Mutational analysis of an antibody Fv against a VOC domain-containing protein

An arginine on a loop of the target, a VOC domain-containing protein, stood out at the binding site, where the starting antibody surrounded it with acidic and aromatic side chains. The rest of the site ran across strands and loops to a short helix. All structures were computed, and every effect on binding was judged from a structure prediction model's assessment of the interface, not measured.

Target sequence: MAYYETNPRRNSLLGHLSFGVKSMSTCEPFYDAILAPFGIVQVFRNAPRSSAATTCGWGYGSSEPFTLFESPEAAPHGKRTHLAFNAPSRVAVKSFYEAALKNGGTSDGEPGLRTLYGENYYACFVFDPEGHRLEAVFQDPEAEQQ

Starting Fv: VH: QVQLQESGPGLVAPSQSLSITCTVSGFTSMFDADNWVRQPPGKGLEWLGMIAAFGKISYNSALKSRLSISKDNSKSQVFLKMNSLHTDDTARYYCARLYLFAIEYWGQGTTLTVSS VL: DIVLTQSPASLSASVGETVTITCRASGNIHNQLAWYQQKQGKSPQLLVYSASRLDDGVPSRFSGSGSGTQYSLKINSLQPEDFGSYYCQHLDDVVLTFGGGTKLEIK

Predicted starting complex, target first:
């Protein structure tokens, strides 16, 4: 939580990201689990009783940078699409990975250095239960400037 | 779509050097790396090396002393140079675009024959 | 470096049969495995990435599976166009490794 509230790089270009999932009952606990190590929690939930689909949003405070909505027409994006979450530490990258595997995700690459992308690029890769490709990455901002 | 096209000399004498050019059209992202892979006649694929979008280079350790990979972004070209050729270097040479952990696009390849 | 061992090195099978080829890694590769098909005289083409994900346009009779150090490519209901060579591949940070290949011949 403190990392995202006090980091001057927190204000990224993307204001929000949202996509559809077929099963919120499957995906909600998965995203709760993988984002918890970052101090990111569910901040919005709308689950109407009629035929309307459930929407869940994650973030901190009043900020909701990440949202899922339930749709029977949802599908994974194309093969070159992936979403990277900025992790606050290498330990958080490891915790993200372990939480994903425990909650219906599959491995797409263990936590470790990916020096093709930068000397301090520490990341893991997973698929969510519906096949969305995800990444958690930690990189020192001063190392990126070099 | 990404397309890759190799061009090279075809026939080279032993002890000489090889230069092959890969011309790349289409997009490049920070997660892409261009690879050189060769295949001797009737044999399997052998990775030679790669160059990442930001310029990091990696080589097959067994061949590193003879290899040089570079690129010219202004011409969208990637280069392979190999010194001290011998007949065992006869192969089809491919350039190939890696995205994250798998090669998505391959060139047609160009055949190099090393013969006296 | 990770070493990939494919087996068998070659096999023959009839149209309509189901075949399985394997790739064994010398250490845990965490599903970072790709499979390629190379038809005679052609460039390799991606079939499977991330151990089990089919590339676009790959027929559903192909499937990849495995975890840890053991991975397989399965071809159900073999078709005449499926003969050729198959390679597994892993990327270990900056070092790319291919398996030795499996040649599939149609009887």

Antibody residues are marked HC (heavy chain) or LC (light chain), and unmarked residues belong to the target. Numbering is sequential along each chain.

1. HC Lys56→His altered a CDR-H2 residue that lay against Thr115. The mutation was predicted to be neutral and was not kept. Histidine made the same contact, and the loss of hydrogen bonds from LC Asn31 to Ser107 and LC Ser50 to Arg133 carried no apparent cost.

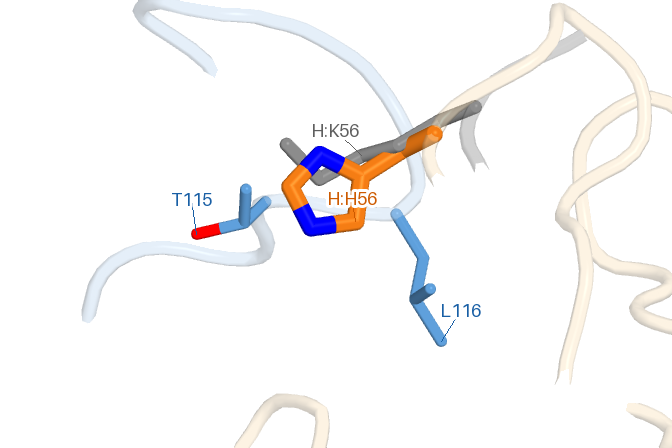
HC Lys56→His beside Thr115 and Leu116, with the old side chain gray, the new one orange and target residues blue. In every panel, a dashed line is a polar contact in that particular model; the text counts only contacts that most of the models share.

2. LC Ser50→Tyr replaced a CDR-L2 serine that hydrogen-bonded to Asp108 and Arg133 and touched Phe127. Predicted affinity fell, and serine stayed. Tyrosine bonded to Ser107 instead, while LC His30 and LC Asn31 lost their bonds to that residue, suggesting that the ring displaced CDR-L1 from the strand.

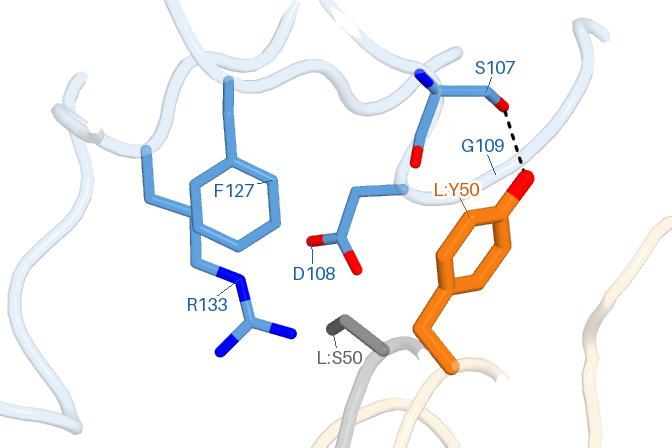
LC Ser50→Tyr with Ser107, Asp108, Phe127 and Arg133.

3. In CDR-H3, HC Leu100→Tyr enlarged a side chain resting on Tyr117 and Phe125. The mutant ranked about level with the start and was set aside. Tyrosine kept those contacts and hydrogen-bonded to His82 and Glu135, but lost packing between HC Phe31 and His82, and between HC Glu104 and Arg80, may have offset the gain.

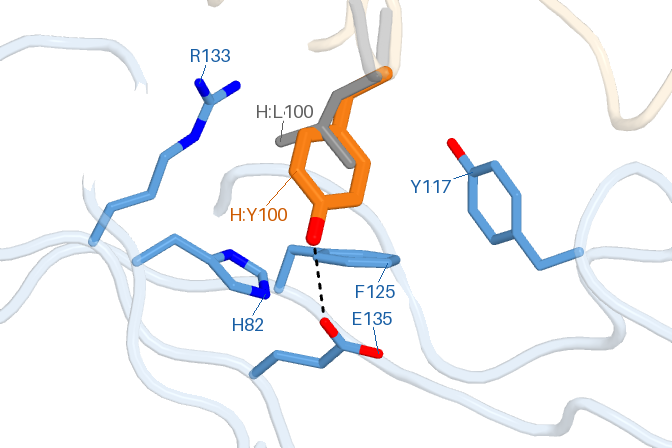
HC Leu100→Tyr among His82, Tyr117, Phe125 and Glu135.

4. LC Ser50→Trp put an indole in place of the hydroxyl bonded to Asp108 and Arg133. It was predicted to be severely damaging and was rejected. Tryptophan lay along Ser107 to Gly109 and bonded to the Ser107 backbone, which apparently could not compensate for losing the serine's bonds and those from CDR-L1 to Ser107.

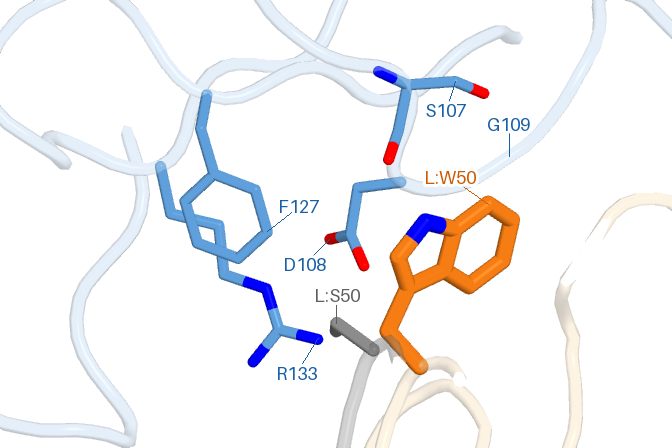
LC Ser50→Trp with Ser107, Asp108, Gly109 and Arg133.

5. HC Tyr105→Ile changed a CDR-H3 residue that only grazed Arg80. The mutation was predicted to be tolerated but was not adopted. Isoleucine made no persistent target contact and HC Phe27 came away from Arg80, so these contacts probably contributed little.

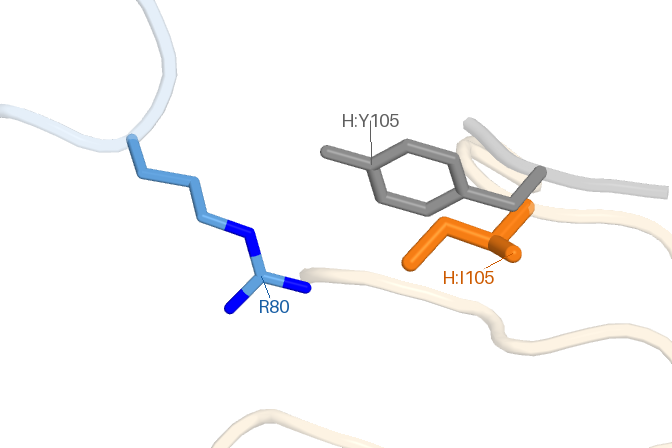
HC Tyr105→Ile near Arg80.

6. LC Val94→Arg introduced a charge where CDR-L3 met Leu116. Predicted affinity hardly moved, and valine remained. Arginine preserved the contact, presumably through its aliphatic stem, and added a hydrogen bond to Thr115 without evident benefit.

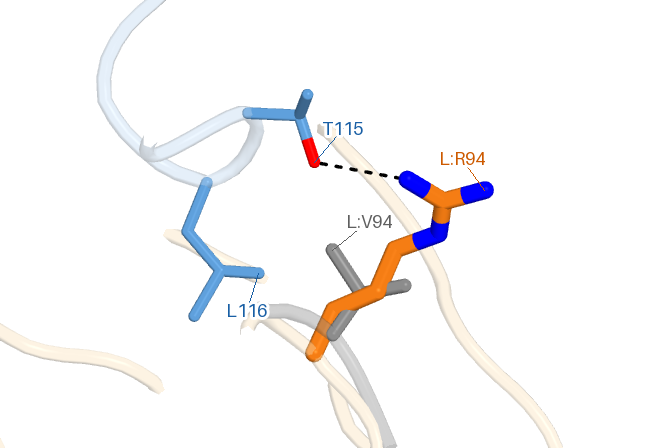
LC Val94→Arg beside Thr115 and Leu116.

7. LC Ser50→Asp exchanged the partner of Asp108 and Arg133 for a small acid. This mutant ranked lower and was discarded. The carboxylate sat close to Asp108, where repulsion was likely, and both the serine's bonds and the CDR-L1 bonds to Ser107 disappeared. Bulk was evidently not the only way to disturb this network.

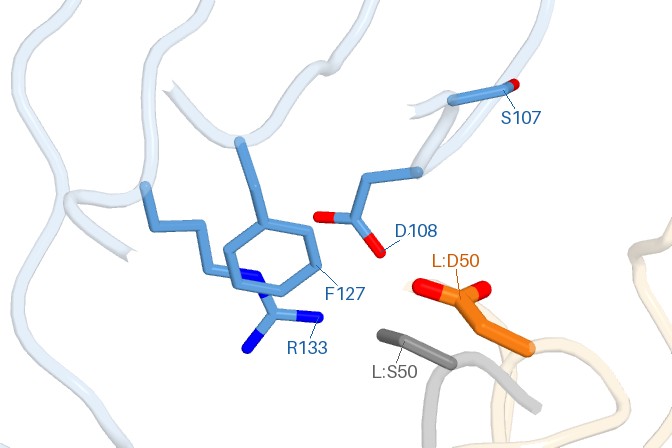
LC Ser50→Asp with Ser107, Asp108 and Arg133.

8. LC Asp92→His removed a CDR-L3 charge that had no stable contact with the target. It was expected to enhance affinity, and the mutant became the best design so far. Histidine made no lasting contact either, although HC Met30 now reached Tyr121. The contacts did not readily explain the gain, but relief of longer-range repulsion from Glu110 was one possibility.

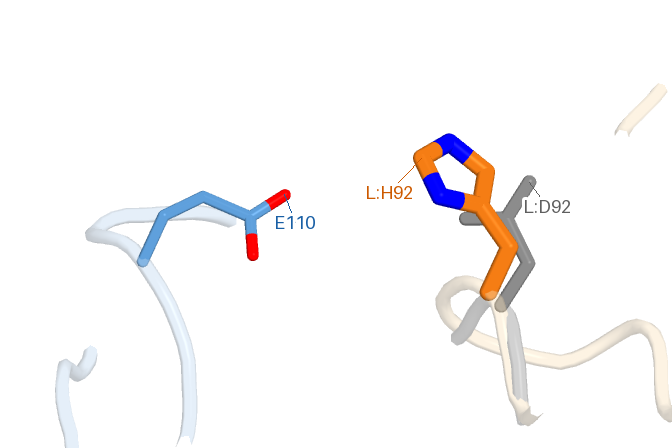
LC Asp92→His shown with Glu110.

9. HC Phe101→His placed a polar ring at a CDR-H3 position that had leaned on Phe125. Predicted affinity rose, and the mutation was carried forward with LC His92. Histidine gave up Phe125 to hydrogen-bond with Asp108, and LC Gln32 gained a bond to Glu110. A hydrogen-bond donor probably suited the nearby carboxylate better than a nonpolar ring did.

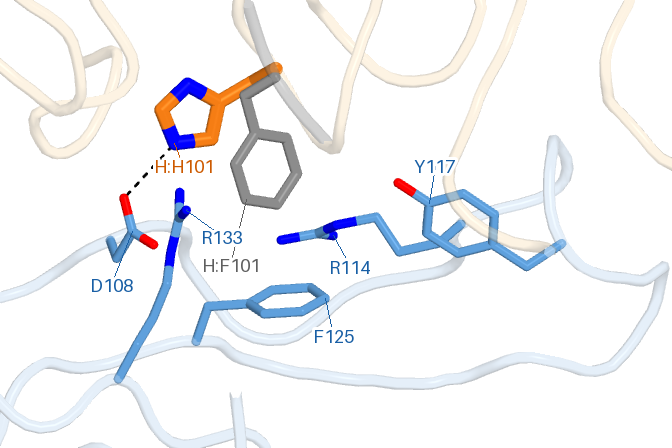
HC Phe101→His with Asp108, Phe125 and Arg133.

10. In CDR-L1, LC Asn31→Thr replaced a residue that lay against Ser107 and bonded to its backbone. The mutant ranked far below the best design so far and was dropped. Threonine kept the bond but not the packing, and LC Gln32 lost its bond to Glu110. The branched side chain may have shifted the loop, though these modest changes hardly accounted for so large a fall.

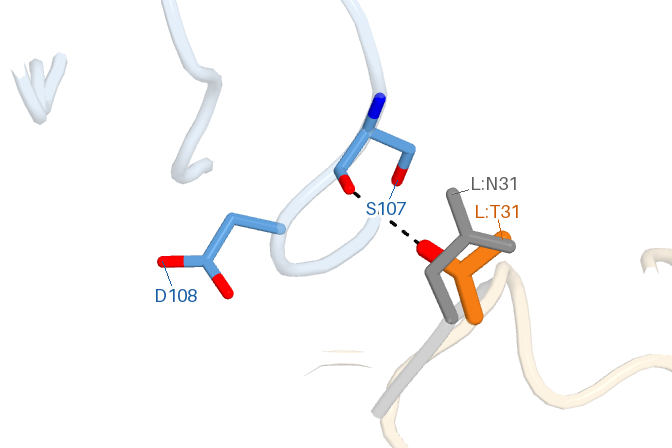
LC Asn31→Thr beside Ser107 and Asp108.

11. HC Phe54→Asn removed a CDR-H2 ring that merely brushed Tyr117. The change was predicted to be neutral and was not retained. Asparagine bonded to the Leu116 backbone, perhaps gaining no more than it gave up in bonds to water.

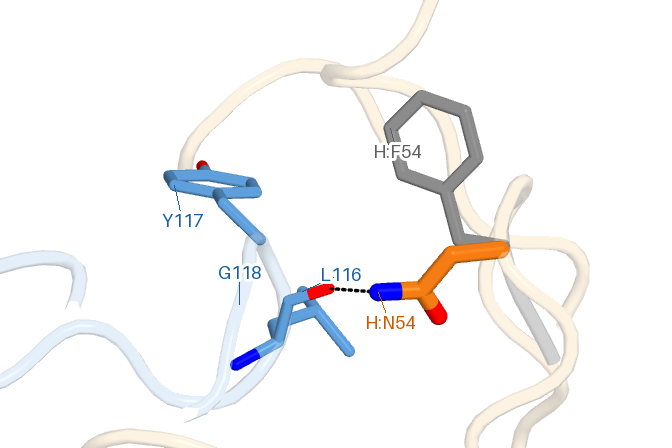
HC Phe54→Asn near Leu116, Tyr117 and Gly118.

12. LC His30→Tyr altered a CDR-L1 residue that touched Glu110 and bonded through its own backbone to Ser107. The ranking was essentially unchanged, so histidine stayed. Tyrosine reproduced both interactions, suggesting that either ring could serve.

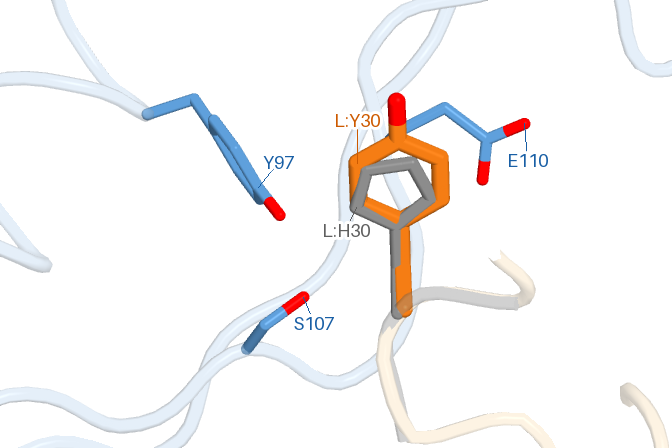
LC His30→Tyr with Tyr97, Ser107 and Glu110.

13. LC Ser50→Phe substituted a nonpolar ring for the serine contacting Asp108, Arg133 and Phe127. It was expected to reduce affinity sharply and was rejected. Phenylalanine pressed against Ser107 and Asp108 with no hydrogen bond of its own. As with the other replacements here, CDR-L1 lost its bonds to Ser107, pointing to disruption of the same network.

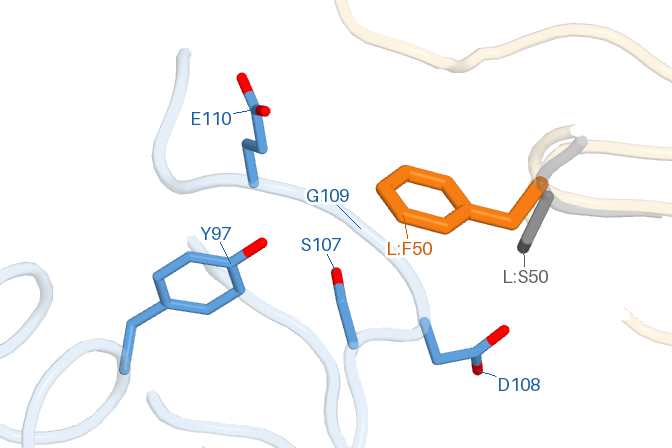
LC Ser50→Phe with Ser107, Asp108 and Gly109, the previous binder superimposed on the new pose.

14. HC His101→Asn exchanged the imidazole bonded to Asp108 for an amide. Predicted affinity held steady, and histidine was retained. Asparagine bonded to both Asp108 and Arg133, consistent with polarity mattering more than a ring at this position.

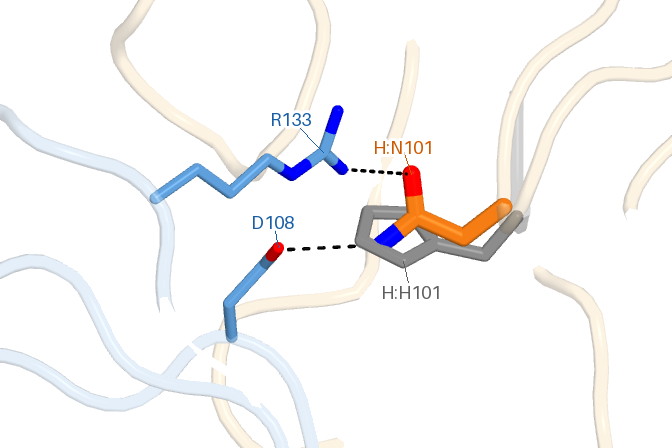
HC His101→Asn with Asp108 and Arg133.

15. LC Asp56→Asn neutralized a CDR-L2 residue in marginal contact with Lys79. The mutant ranked alongside the best design so far and went no further. Asparagine was equally peripheral, and the salt bridge from LC Asp55 to Lys79 persisted, which probably made the neighboring charge dispensable.

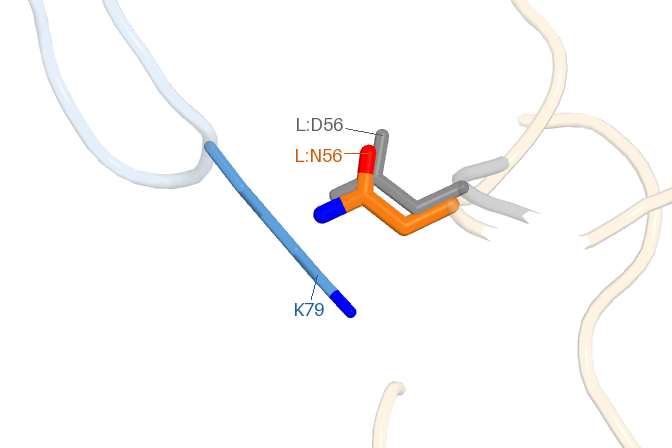
LC Asp56→Asn near Lys79.

16. LC Leu91→Ala shortened a CDR-L3 side chain that scarcely reached Leu116. The mutation was predicted to be beneficial and was kept. Alanine had no sustained target contact, but LC Asp93 gained a hydrogen bond to the Leu116 backbone. Removing bulk may have let the loop settle against the helix.

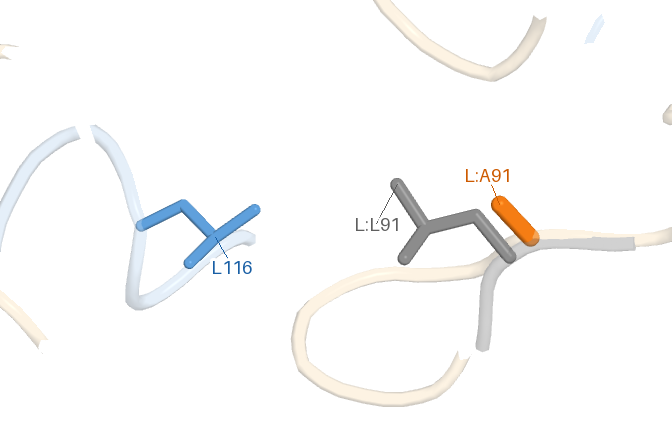
LC Leu91→Ala near Leu116.

The best design overall was HC Phe101→His/LC Leu91→Ala/LC Asp92→His. It ranked far higher than the start, and its interface was predicted with confidence.

Final Fv: VH: QVQLQESGPGLVAPSQSLSITCTVSGFTSMFDADNWVRQPPGKGLEWLGMIAAFGKISYNSALKSRLSISKDNSKSQVFLKMNSLHTDDTARYYCARLYLHAIEYWGQGTTLTVSS VL: DIVLTQSPASLSASVGETVTITCRASGNIHNQLAWYQQKQGKSPQLLVYSASRLDDGVPSRFSGSGSGTQYSLKINSLQPEDFGSYYCQHAHDVVLTFGGGTKLEIK

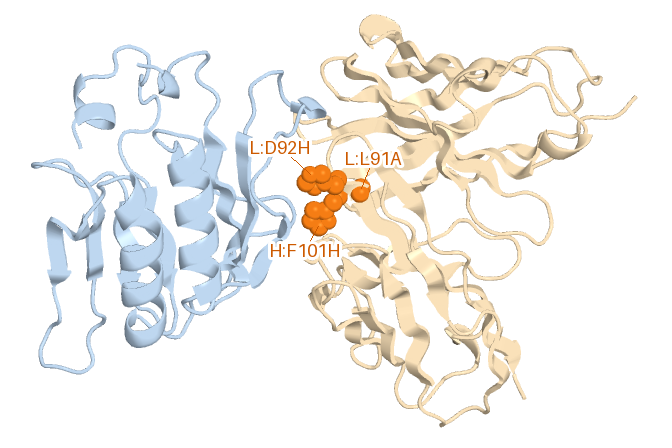
The final complex, with the target pale blue, the binder pale orange and side chains that differ from the start as orange spheres.

Taken together, the predictions favored uncharged polar partners for the strand bearing Ser107 and Asp108. Serine at LC 50 bonded to Asp108 and Arg133, asparagine at LC 31 held the Ser107 backbone, and histidine or asparagine at HC 101 engaged Asp108. In CDR-L3 they favored alanine over leucine at LC 91 and histidine over aspartate at LC 92, although neither made steady contact with the target.

The rest of the modelled interface paired acids with the basic loop, HC Asp32 and HC Glu104 with Arg80 and LC Asp55 with Lys79, while HC Tyr99 bonded to Arg80 and His82. Hydrophobic side chains, including HC Phe31, HC Met50 and HC Leu100, covered Leu116 and Tyr117, and LC Asp93 bonded to the backbone of that helix. Most of these residues were never varied, so their importance was inferred from contacts alone.

Extra hydrogen bonds from HC 54, HC 100 or LC 94 brought no predicted advantage. The substitutions to avoid, according to the predictions, were aromatic residues or aspartate at LC 50 and threonine at LC 31.